Engineer: The target is ferrous iron transport protein A from Methanocalculus, and the binder is a nanobody, each chain numbered sequentially as shown.
Target: MASCPLSLLSAGTTGKITGVHAGEGLRRRLYALGLIPEATVTVVTRDRGSIIVSVCGCRYALSRGMAMKVIIAPEVAAR
Starting nanobody: EVQLVESGGGLVQAGGSLRLSCVASGITISGNILAWYRQPPGNERDWVATIVDDVTVYADSVKGRFTVSRDNAKNTLYLQMNSLEPEDTATYYCWDRDRRIWGQGTLVTVSS

The two are predicted to dock like this:
């Protein structure tokens, strides 16, 4: 199962967080949103400057730099 | 027409180094999310490294050995690969995430 930064995923992709490669301050903020290892996250939509994700039923906007720090193992999507 | 073209692949002995280039034409890559992927023989394409602006992130398997960089003046993405291992054998692809464009790939073979 390949992993990659959240910032690379297409809208509609769901995956599990395998790690958060951020410094203590940013990691704490991401964790407070529920973006923690083993959590399931879905990319809802994206534009050039930000990525909207859904975690635990809530949506959050992440900058692309923040999304680069969240590493995801994408689940196999039904086609 | 917009395209990405990789080069620099080849045969190298374990412990050696290679520098891959990915030249973009028809678009400017500065400010885009750019990535290197690799596809080992008989396997799926795996993420290797990503760069946007000055932020870089690496897969655990290559961290400390590979360095991604870009030269905006030459519109080129680079991957410096050091301390190569047979497990690094793959076709390497560059990807512009924002434009959704893949390169054609360059083969890297690492022999023992």
The structures are computed, and so is the direction of every change in binding; no measurement has confirmed any of it. Round one joins three swaps, Asn32Ser + Arg97Glu + Asp98Glu. What do the old residues touch?

Analyst: Asn32, in CDR1, hydrogen-bonds to the target's Arg48. In CDR3, Arg97 lies on target Leu8 and Arg46 and its side chain hydrogen-bonds to the backbone of Leu8 and Leu9, while Asp98 forms salt bridges with target Arg48 and Arg64. The trio is expected to hurt binding badly, so the parent sequence stays. The model finds no reliable placement for the variant, so new contacts can't be read. One possible reason is that glutamate at 97 gives up arginine's hold on the target backbone, but three swaps came together.

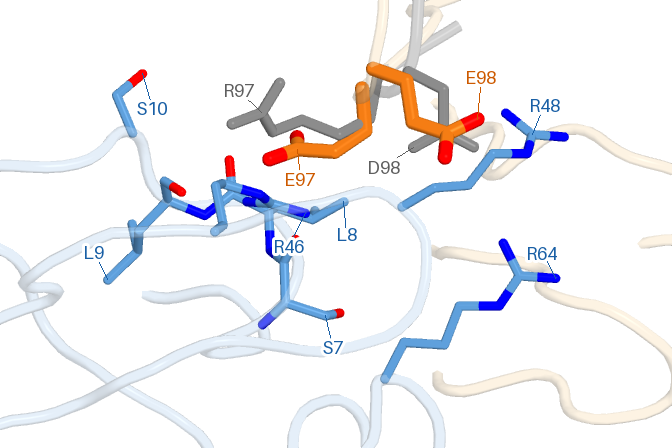
Close-up of Arg97Glu + Asp98Glu laid onto the earlier design's pose, with old side chains gray, new ones orange and target residues, including Leu8, Arg46, Arg48 and Arg64, blue. In every panel, a dashed line is a polar contact in that particular model; the text goes by what most predictions agree on, which may be fewer bonds.

Engineer: Next is a single swap in CDR2, Val52Arg. What is valine doing there?

Analyst: It rests against the target's Arg64 and Met68. With arginine, computed binding goes down sharply, and again no trustworthy pose emerges. The likely problem is charge: a second arginine beside target Arg64 should repel it, and it also gives up a greasy contact with Met68. Val52 remains.

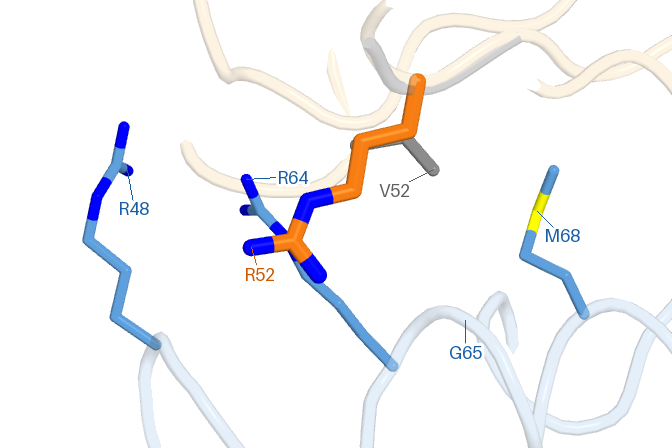
Close-up of Val52Arg laid onto the earlier design's pose, near target Arg64 and Met68.

Engineer: Round three stays in CDR2 with Val57Gln. What does Val57 contribute?

Analyst: A hydrophobic contact with target Met68. The swap is predicted to be advantageous, and Gln57 enters the parent sequence. The glutamine now lies against target Pro5 and Ile71, and its side chain hydrogen-bonds to the backbone of Met68. That added polar contact probably explains the gain, since valine's side chain cannot hydrogen-bond.

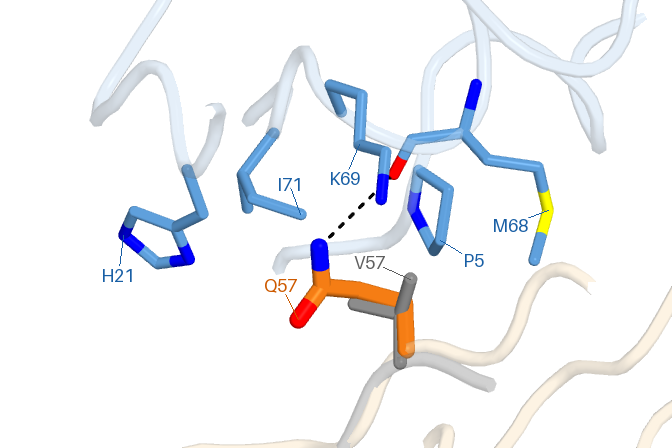
Close-up of Val57Gln, with target Pro5, Met68 and Ile71.

Engineer: Gly31Asp puts an acid in CDR1, facing a target surface with arginines. What does Gly31 touch?

Analyst: Its backbone hydrogen-bonds to target Arg64. By the model, the aspartate version is less likely to bind, so glycine stays. The backbone hydrogen bond survives and no new contact appears, so the contacts don't explain the drop. An acid near an arginine is evidently no guarantee of a gain.

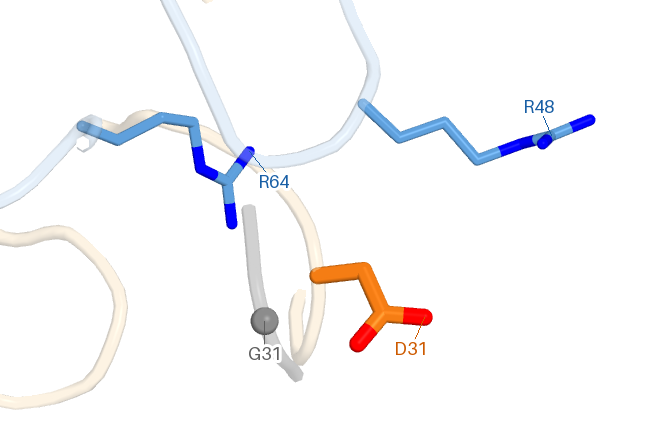
Close-up of Gly31Asp, with target Arg48 and Arg64.

Engineer: Round five combines Asp53Arg + Val55Thr in CDR2 with Arg100Thr in CDR3. What is at stake?

Analyst: Asp53 has a salt bridge with target Arg64, Val55 sits on Met68, and Arg100 only grazes Ser10. Together the swaps are predicted to be highly damaging, and none is kept. The variant has no dependable pose. Reversing the charge at 53 would set arginine against arginine, a plausible cause, though the round doesn't separate it from the other two swaps.

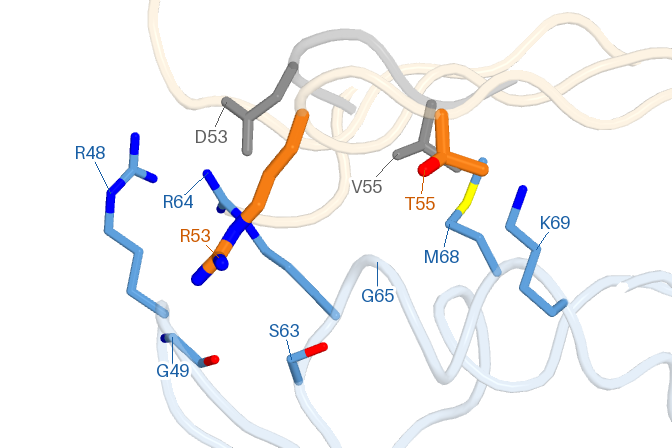
Close-up of Asp53Arg + Val55Thr laid onto the earlier design's pose, near target Arg64 and Met68.

Engineer: Asn32Ser returns, this time alone. Does Asn32 still reach Arg48?

Analyst: Not steadily: in the current parent's model, Asn32 has no lasting target contact. The serine is predicted to be tolerated, with binding essentially unchanged. It makes no steady contact either, which fits the flat result. Asn32 is retained.

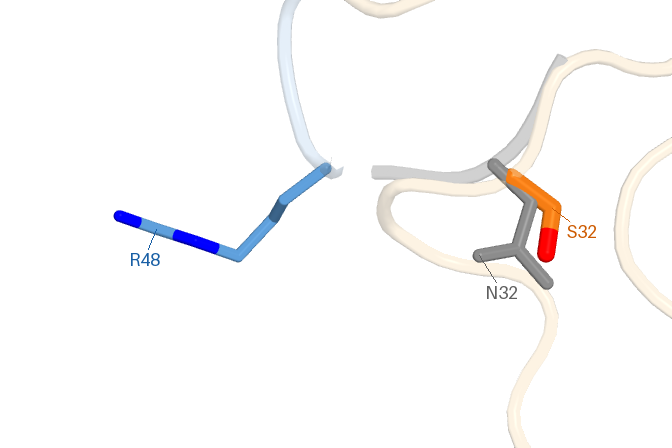
Close-up of Asn32Ser, with target Arg48.

Engineer: Then comes Asn32Thr + Ile33Leu + Arg100Val. Which of those old side chains matters at the interface?

Analyst: Mainly Ile33, in CDR1, which lies against target Arg64; Asn32 has no steady contact and Arg100 has only a marginal one with Ser10. Computed binding goes down, and the parent sequence is unchanged. Leu33 shifts to target Ser7 and Leu8, Thr32 brushes Arg64, and Val100 touches nothing steadily. Losing isoleucine's contact with Arg64 may contribute, but the swaps can't be told apart.

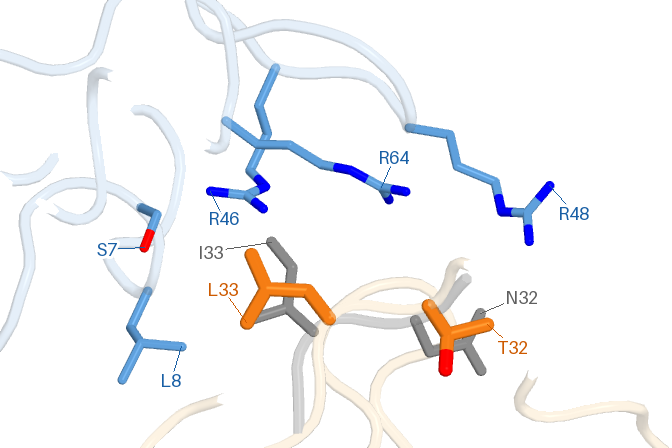
Close-up of Asn32Thr + Ile33Leu, with target Ser7, Leu8 and Arg64.

Engineer: Round eight is all CDR2: Val52Leu + Val55Ile + Gln57Val. So glutamine would go back to valine?

Analyst: Yes, giving up its contacts with target Pro5 and Ile71 and its hydrogen bond to the Met68 backbone. Val52 touches Arg64 and Met68, and Val55 touches Met68. As a set, the swaps are expected to help, and all three are carried forward. Leu52 keeps both of its partners, Ile55 adds Gly65 to Met68, and Val57 meets Pro5 and Met68. Asp53's salt bridge with Arg64 disappears, yet the prediction still improves. Larger greasy side chains around Met68 may be compensating.

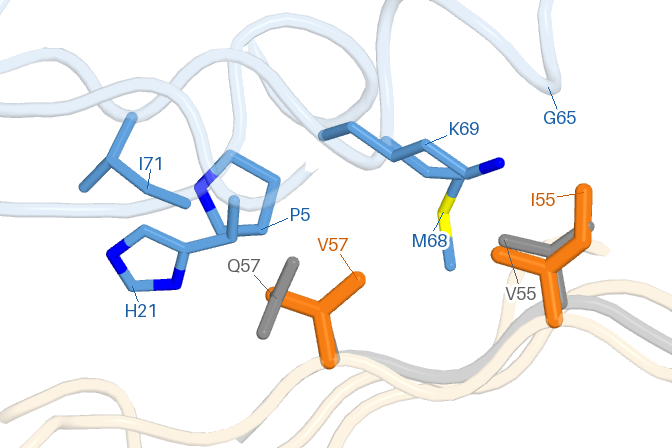
Close-up of Val55Ile + Gln57Val, with target Pro5, Gly65 and Met68.

Engineer: What about charging that patch, with Ile51Phe + Leu52Glu + Ile55Arg?

Analyst: Ile51 has slight contact with target Met68, Leu52 lies on Arg64 and Met68, and Ile55 on Gly65 and Met68. This combination is much less likely to bind, by the model, and it has no reliable pose. Placing charged side chains where hydrophobic ones cover Met68 is the likeliest fault, with the bulkier Phe51 a further unknown. Leu52 and Ile55 hold their places.

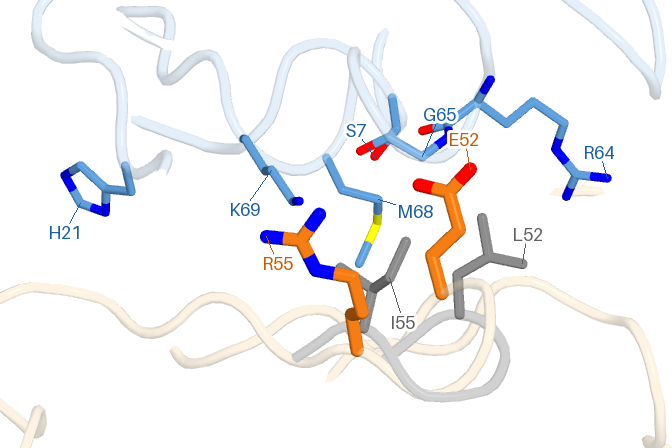
Close-up of Leu52Glu + Ile55Arg laid onto the earlier design's pose, near target Arg64, Gly65 and Met68.

Engineer: Round ten is Asn32Thr + Val57Phe + Tyr58His. What do the old residues do now?

Analyst: In this parent, Asn32 again hydrogen-bonds to target Arg48, and Val57 touches Pro5 and Met68. Tyr58, at the end of CDR2, has no steady contact. Binding is predicted to fall a long way, so the parent stands. No pose is firm enough to show new contacts. Phenylalanine may simply be too large for the space valine fills, but that is only a guess with three swaps present.

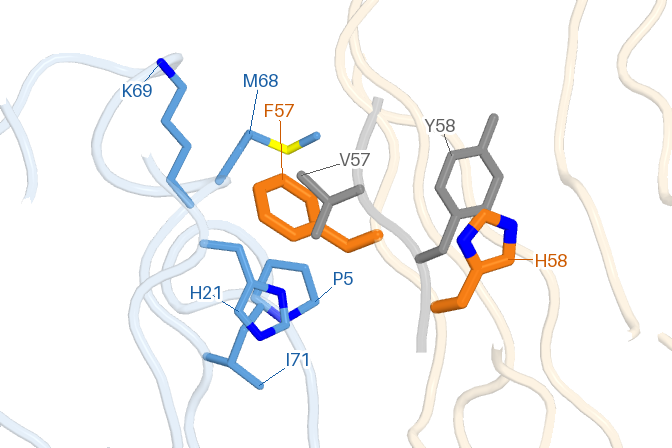
Close-up of Val57Phe + Tyr58His, with target Pro5 and Met68.

Engineer: Asn32Asp + Arg99Thr + Arg100Glu makes the binder more acidic. What is being replaced?

Analyst: Asn32 with its hydrogen bond to target Arg48, plus two CDR3 arginines that have no steady target contact. The set is expected to hurt, and the parent sequence keeps all three old residues. None of the new side chains settles on the target, and neighboring Asp98 loses its salt bridge with Arg48. The weaker grip on Arg48 fits the result, but doesn't show which swap is responsible.

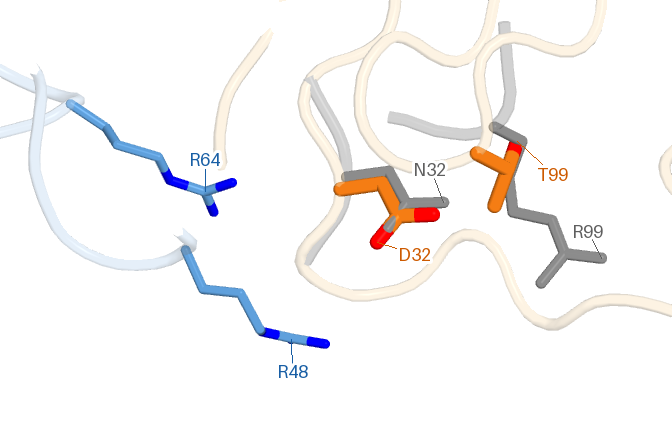
Close-up of Asn32Asp + Arg99Thr, with target Arg48 and Arg64.

Engineer: Now three side chains shrink or change shape: Ile33Ala + Val57Leu + Arg97Ser. What do they hold?

Analyst: Ile33 contacts target Ser7 and Arg64, and Val57 contacts Pro5 and Met68. Arg97 lies on Leu8 and Arg46, with its side chain hydrogen-bonded to the Leu9 backbone. Computed binding drops steeply; nothing is adopted. The pose is too uncertain to interpret. Alanine and serine are much smaller than the residues they replace, so lost contact is a reasonable suspicion.

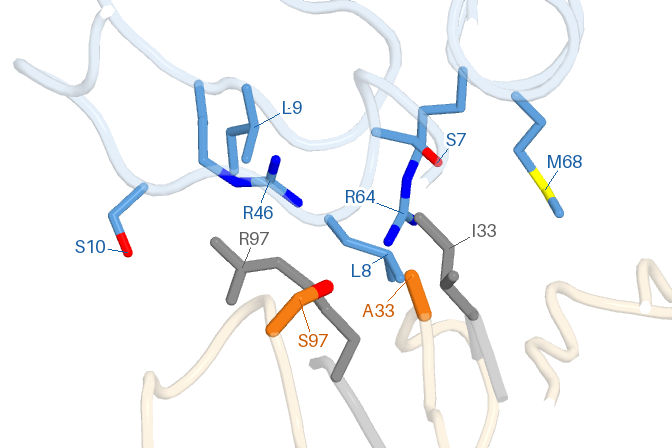
Close-up of Ile33Ala + Arg97Ser, with target Ser7, Leu8, Arg46 and Arg64.

Engineer: Ile33Leu + Thr50Ser + Leu52Asp would put an acid next to Arg64. What is there at present?

Analyst: Ile33 touches target Ser7 and Arg64, Thr50 touches Leu8 and Met68, and Leu52 touches Arg64 and Met68. The trio is predicted to be damaging, and the parent holds. Asp52 does form a salt bridge with Arg64 and still reaches Met68, while Leu33 contacts Ser7, Leu8 and Met68. But Ser50 makes only faint contact, and Asn32 and Asp98 both lose Arg48. The new salt bridge apparently doesn't repay those losses.

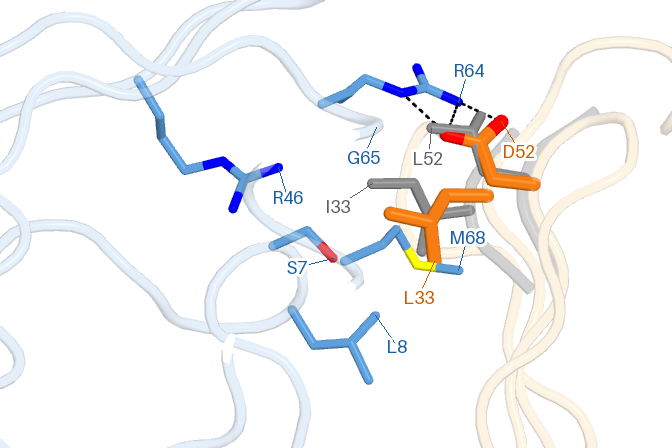
Close-up of Ile33Leu + Leu52Asp, with target Leu8, Arg64 and Met68.

Engineer: Round fourteen is Ile55Val + Val57Leu + Arg97Glu. What do those positions hold?

Analyst: Ile55 covers target Gly65 and Met68, Val57 covers Pro5 and Met68, and Arg97 keeps its contacts with Leu8, Arg46 and the Leu9 backbone. The variant is far less likely to bind, by the model, and its pose is unreliable. Valine at 55 was in the starting design, so it seems an unlikely sole culprit. Losing Arg97 is a stronger suspect, though unproven. The parent is unaltered.

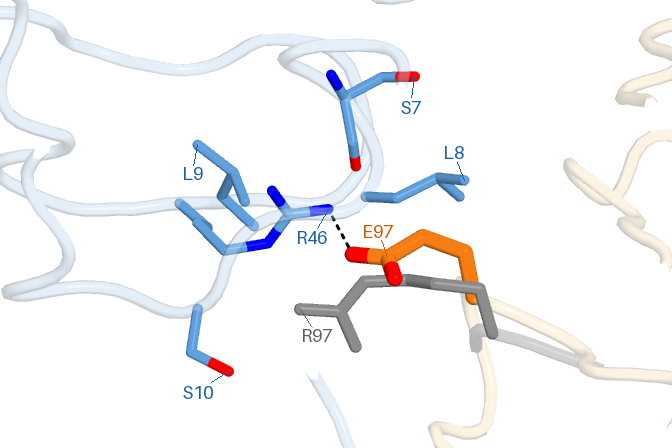
Close-up of Arg97Glu, with target Leu8, Leu9 and Arg46.

Engineer: And Ile51Phe + Leu52Val + Tyr58Arg?

Analyst: Ile51 has light contact with target Met68, Leu52 sits on Arg64 and Met68, and Tyr58 has no steady partner. This one is expected to hurt severely, without a usable pose. Val52 was also in the starting design, so suspicion leans toward the large Phe51 or the added charge at 58. The round can't separate them, and all three old residues stay.

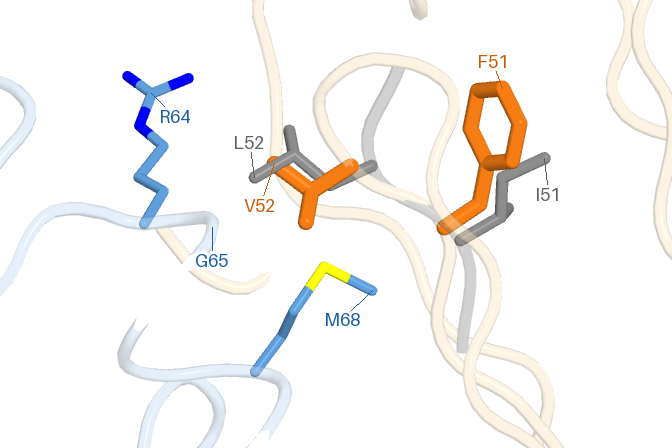
Close-up of Ile51Phe + Leu52Val, with target Arg64 and Met68.

Engineer: Asn32Asp comes back, now as Asn32Asp + Asp98Glu + Arg100Glu. What are the old contacts?

Analyst: Asn32 hydrogen-bonds to target Arg48, Asp98 bridges Arg48 and Arg64, and Arg100 has no steady contact. This time computed binding goes up, and all three swaps join the parent sequence. Asp32 forms a salt bridge with Arg48; Glu98 lies against Arg48 and keeps its salt bridge with Arg64. Arg97 also gains a hydrogen bond to Ser10. Acids facing the target's arginines make good sense, though Glu100 touches nothing steadily and no swap is isolated.

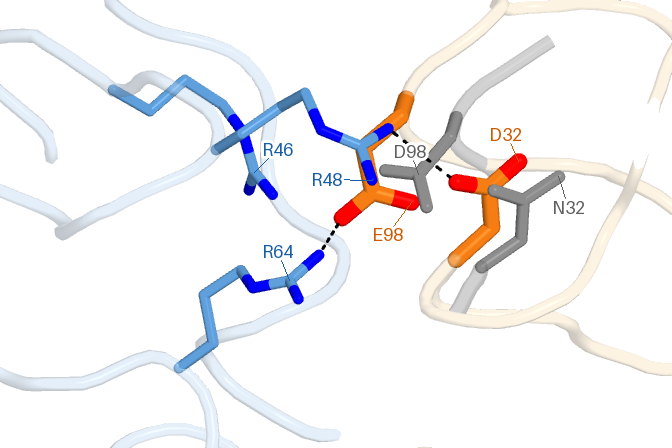
Close-up of Asn32Asp + Asp98Glu, with target Arg48 and Arg64.

Engineer: Round seventeen is Ser30Glu + Gly31Ser + Trp95Leu. What could change?

Analyst: Ser30 makes slight contact with target Arg48, Gly31's backbone hydrogen-bonds to Arg64, and Trp95, in CDR3, lies on Leu8. The set is predicted to be disadvantageous, so it is dropped. Ser31 keeps the backbone hydrogen bond and Ile55 gains Lys69, but Glu30 and Leu95 have no steady contact. Losing the broad aromatic surface on Leu8 is the likeliest cost.

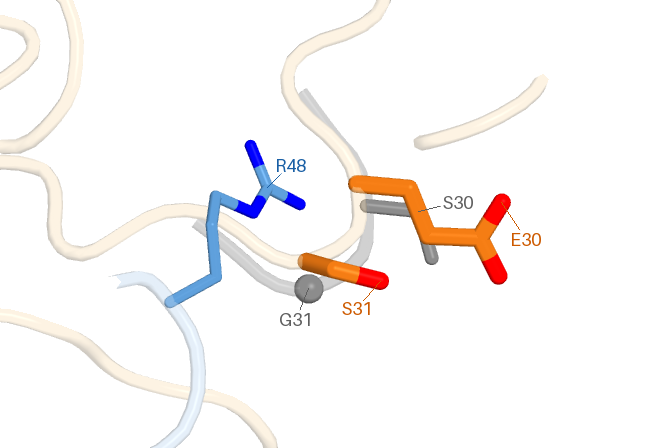
Close-up of Ser30Glu + Gly31Ser, with target Arg48.

Engineer: Then three glycines, Ser30Gly + Leu52Gly + Glu98Gly. What would they remove?

Analyst: Ser30's slight touch on target Arg48, Leu52's contact with Arg64 and Met68, and Glu98's contacts with Arg48 and Arg64. The prediction is a large loss, and the parent survives. Gly52 just reaches Met68, while the other two glycines hold nothing. Asp53 regains its salt bridge with Arg64, but Asp32 loses Arg48. Glycine has no side chain to fill a greasy patch or answer an arginine, which probably accounts for much of the loss.

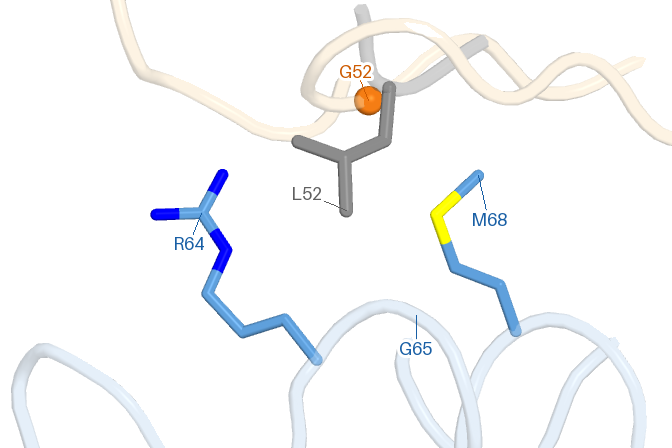
Close-up of Leu52Gly, with target Arg64 and Met68.

Engineer: Which sequence stands at the end, and how does it differ from the start?

Analyst: The parent from round sixteen. It carries Asn32Asp, Val52Leu, Val55Ile, Asp98Glu and Arg100Glu, with valine back at 57. It is predicted to bind far better than the starting design, though its modelled interface earns only moderate confidence.
Final nanobody: EVQLVESGGGLVQAGGSLRLSCVASGITISGDILAWYRQPPGNERDWVATILDDITVYADSVKGRFTVSRDNAKNTLYLQMNSLEPEDTATYYCWDREREIWGQGTLVTVSS

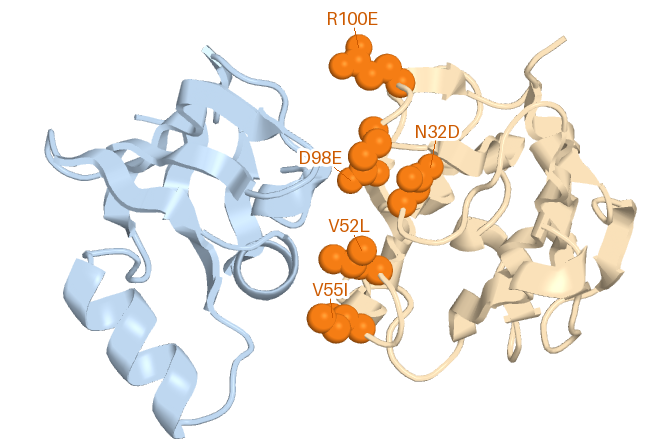
The whole final complex, with the target pale blue, the binder pale orange and the side chains that differ from the start shown as orange spheres.

Engineer: So what does this target want from a binder?

Analyst: The predictions favor a greasy center with acids beside it. Trp47, Tyr37, Ala35 and Trp95 gather on target Leu8, with Trp47 also reaching Cys4 and Pro5. Only Trp95 was varied, and leucine there came in a losing set. Around Met68, positions 52 and 55 favor medium-sized hydrophobic side chains, with leucine and isoleucine in the final design. Arginine at 52 is the clearest thing to avoid, because it failed alone; aspartate, glutamate and glycine there fell only in company. Position 57 accepts valine, and glutamine helped in an earlier parent, while leucine and phenylalanine appeared only in losing sets.

Target Arg48 and Arg64 favor acids at 32 and 98, but placement matters: aspartate at 31 hurt by itself, and aspartate at 32 also appeared in a losing set. Arg97 looks worth keeping despite nearby target Arg46, since every set replacing it fell sharply. Ile33 also seems best left alone, though its replacements were never tested singly.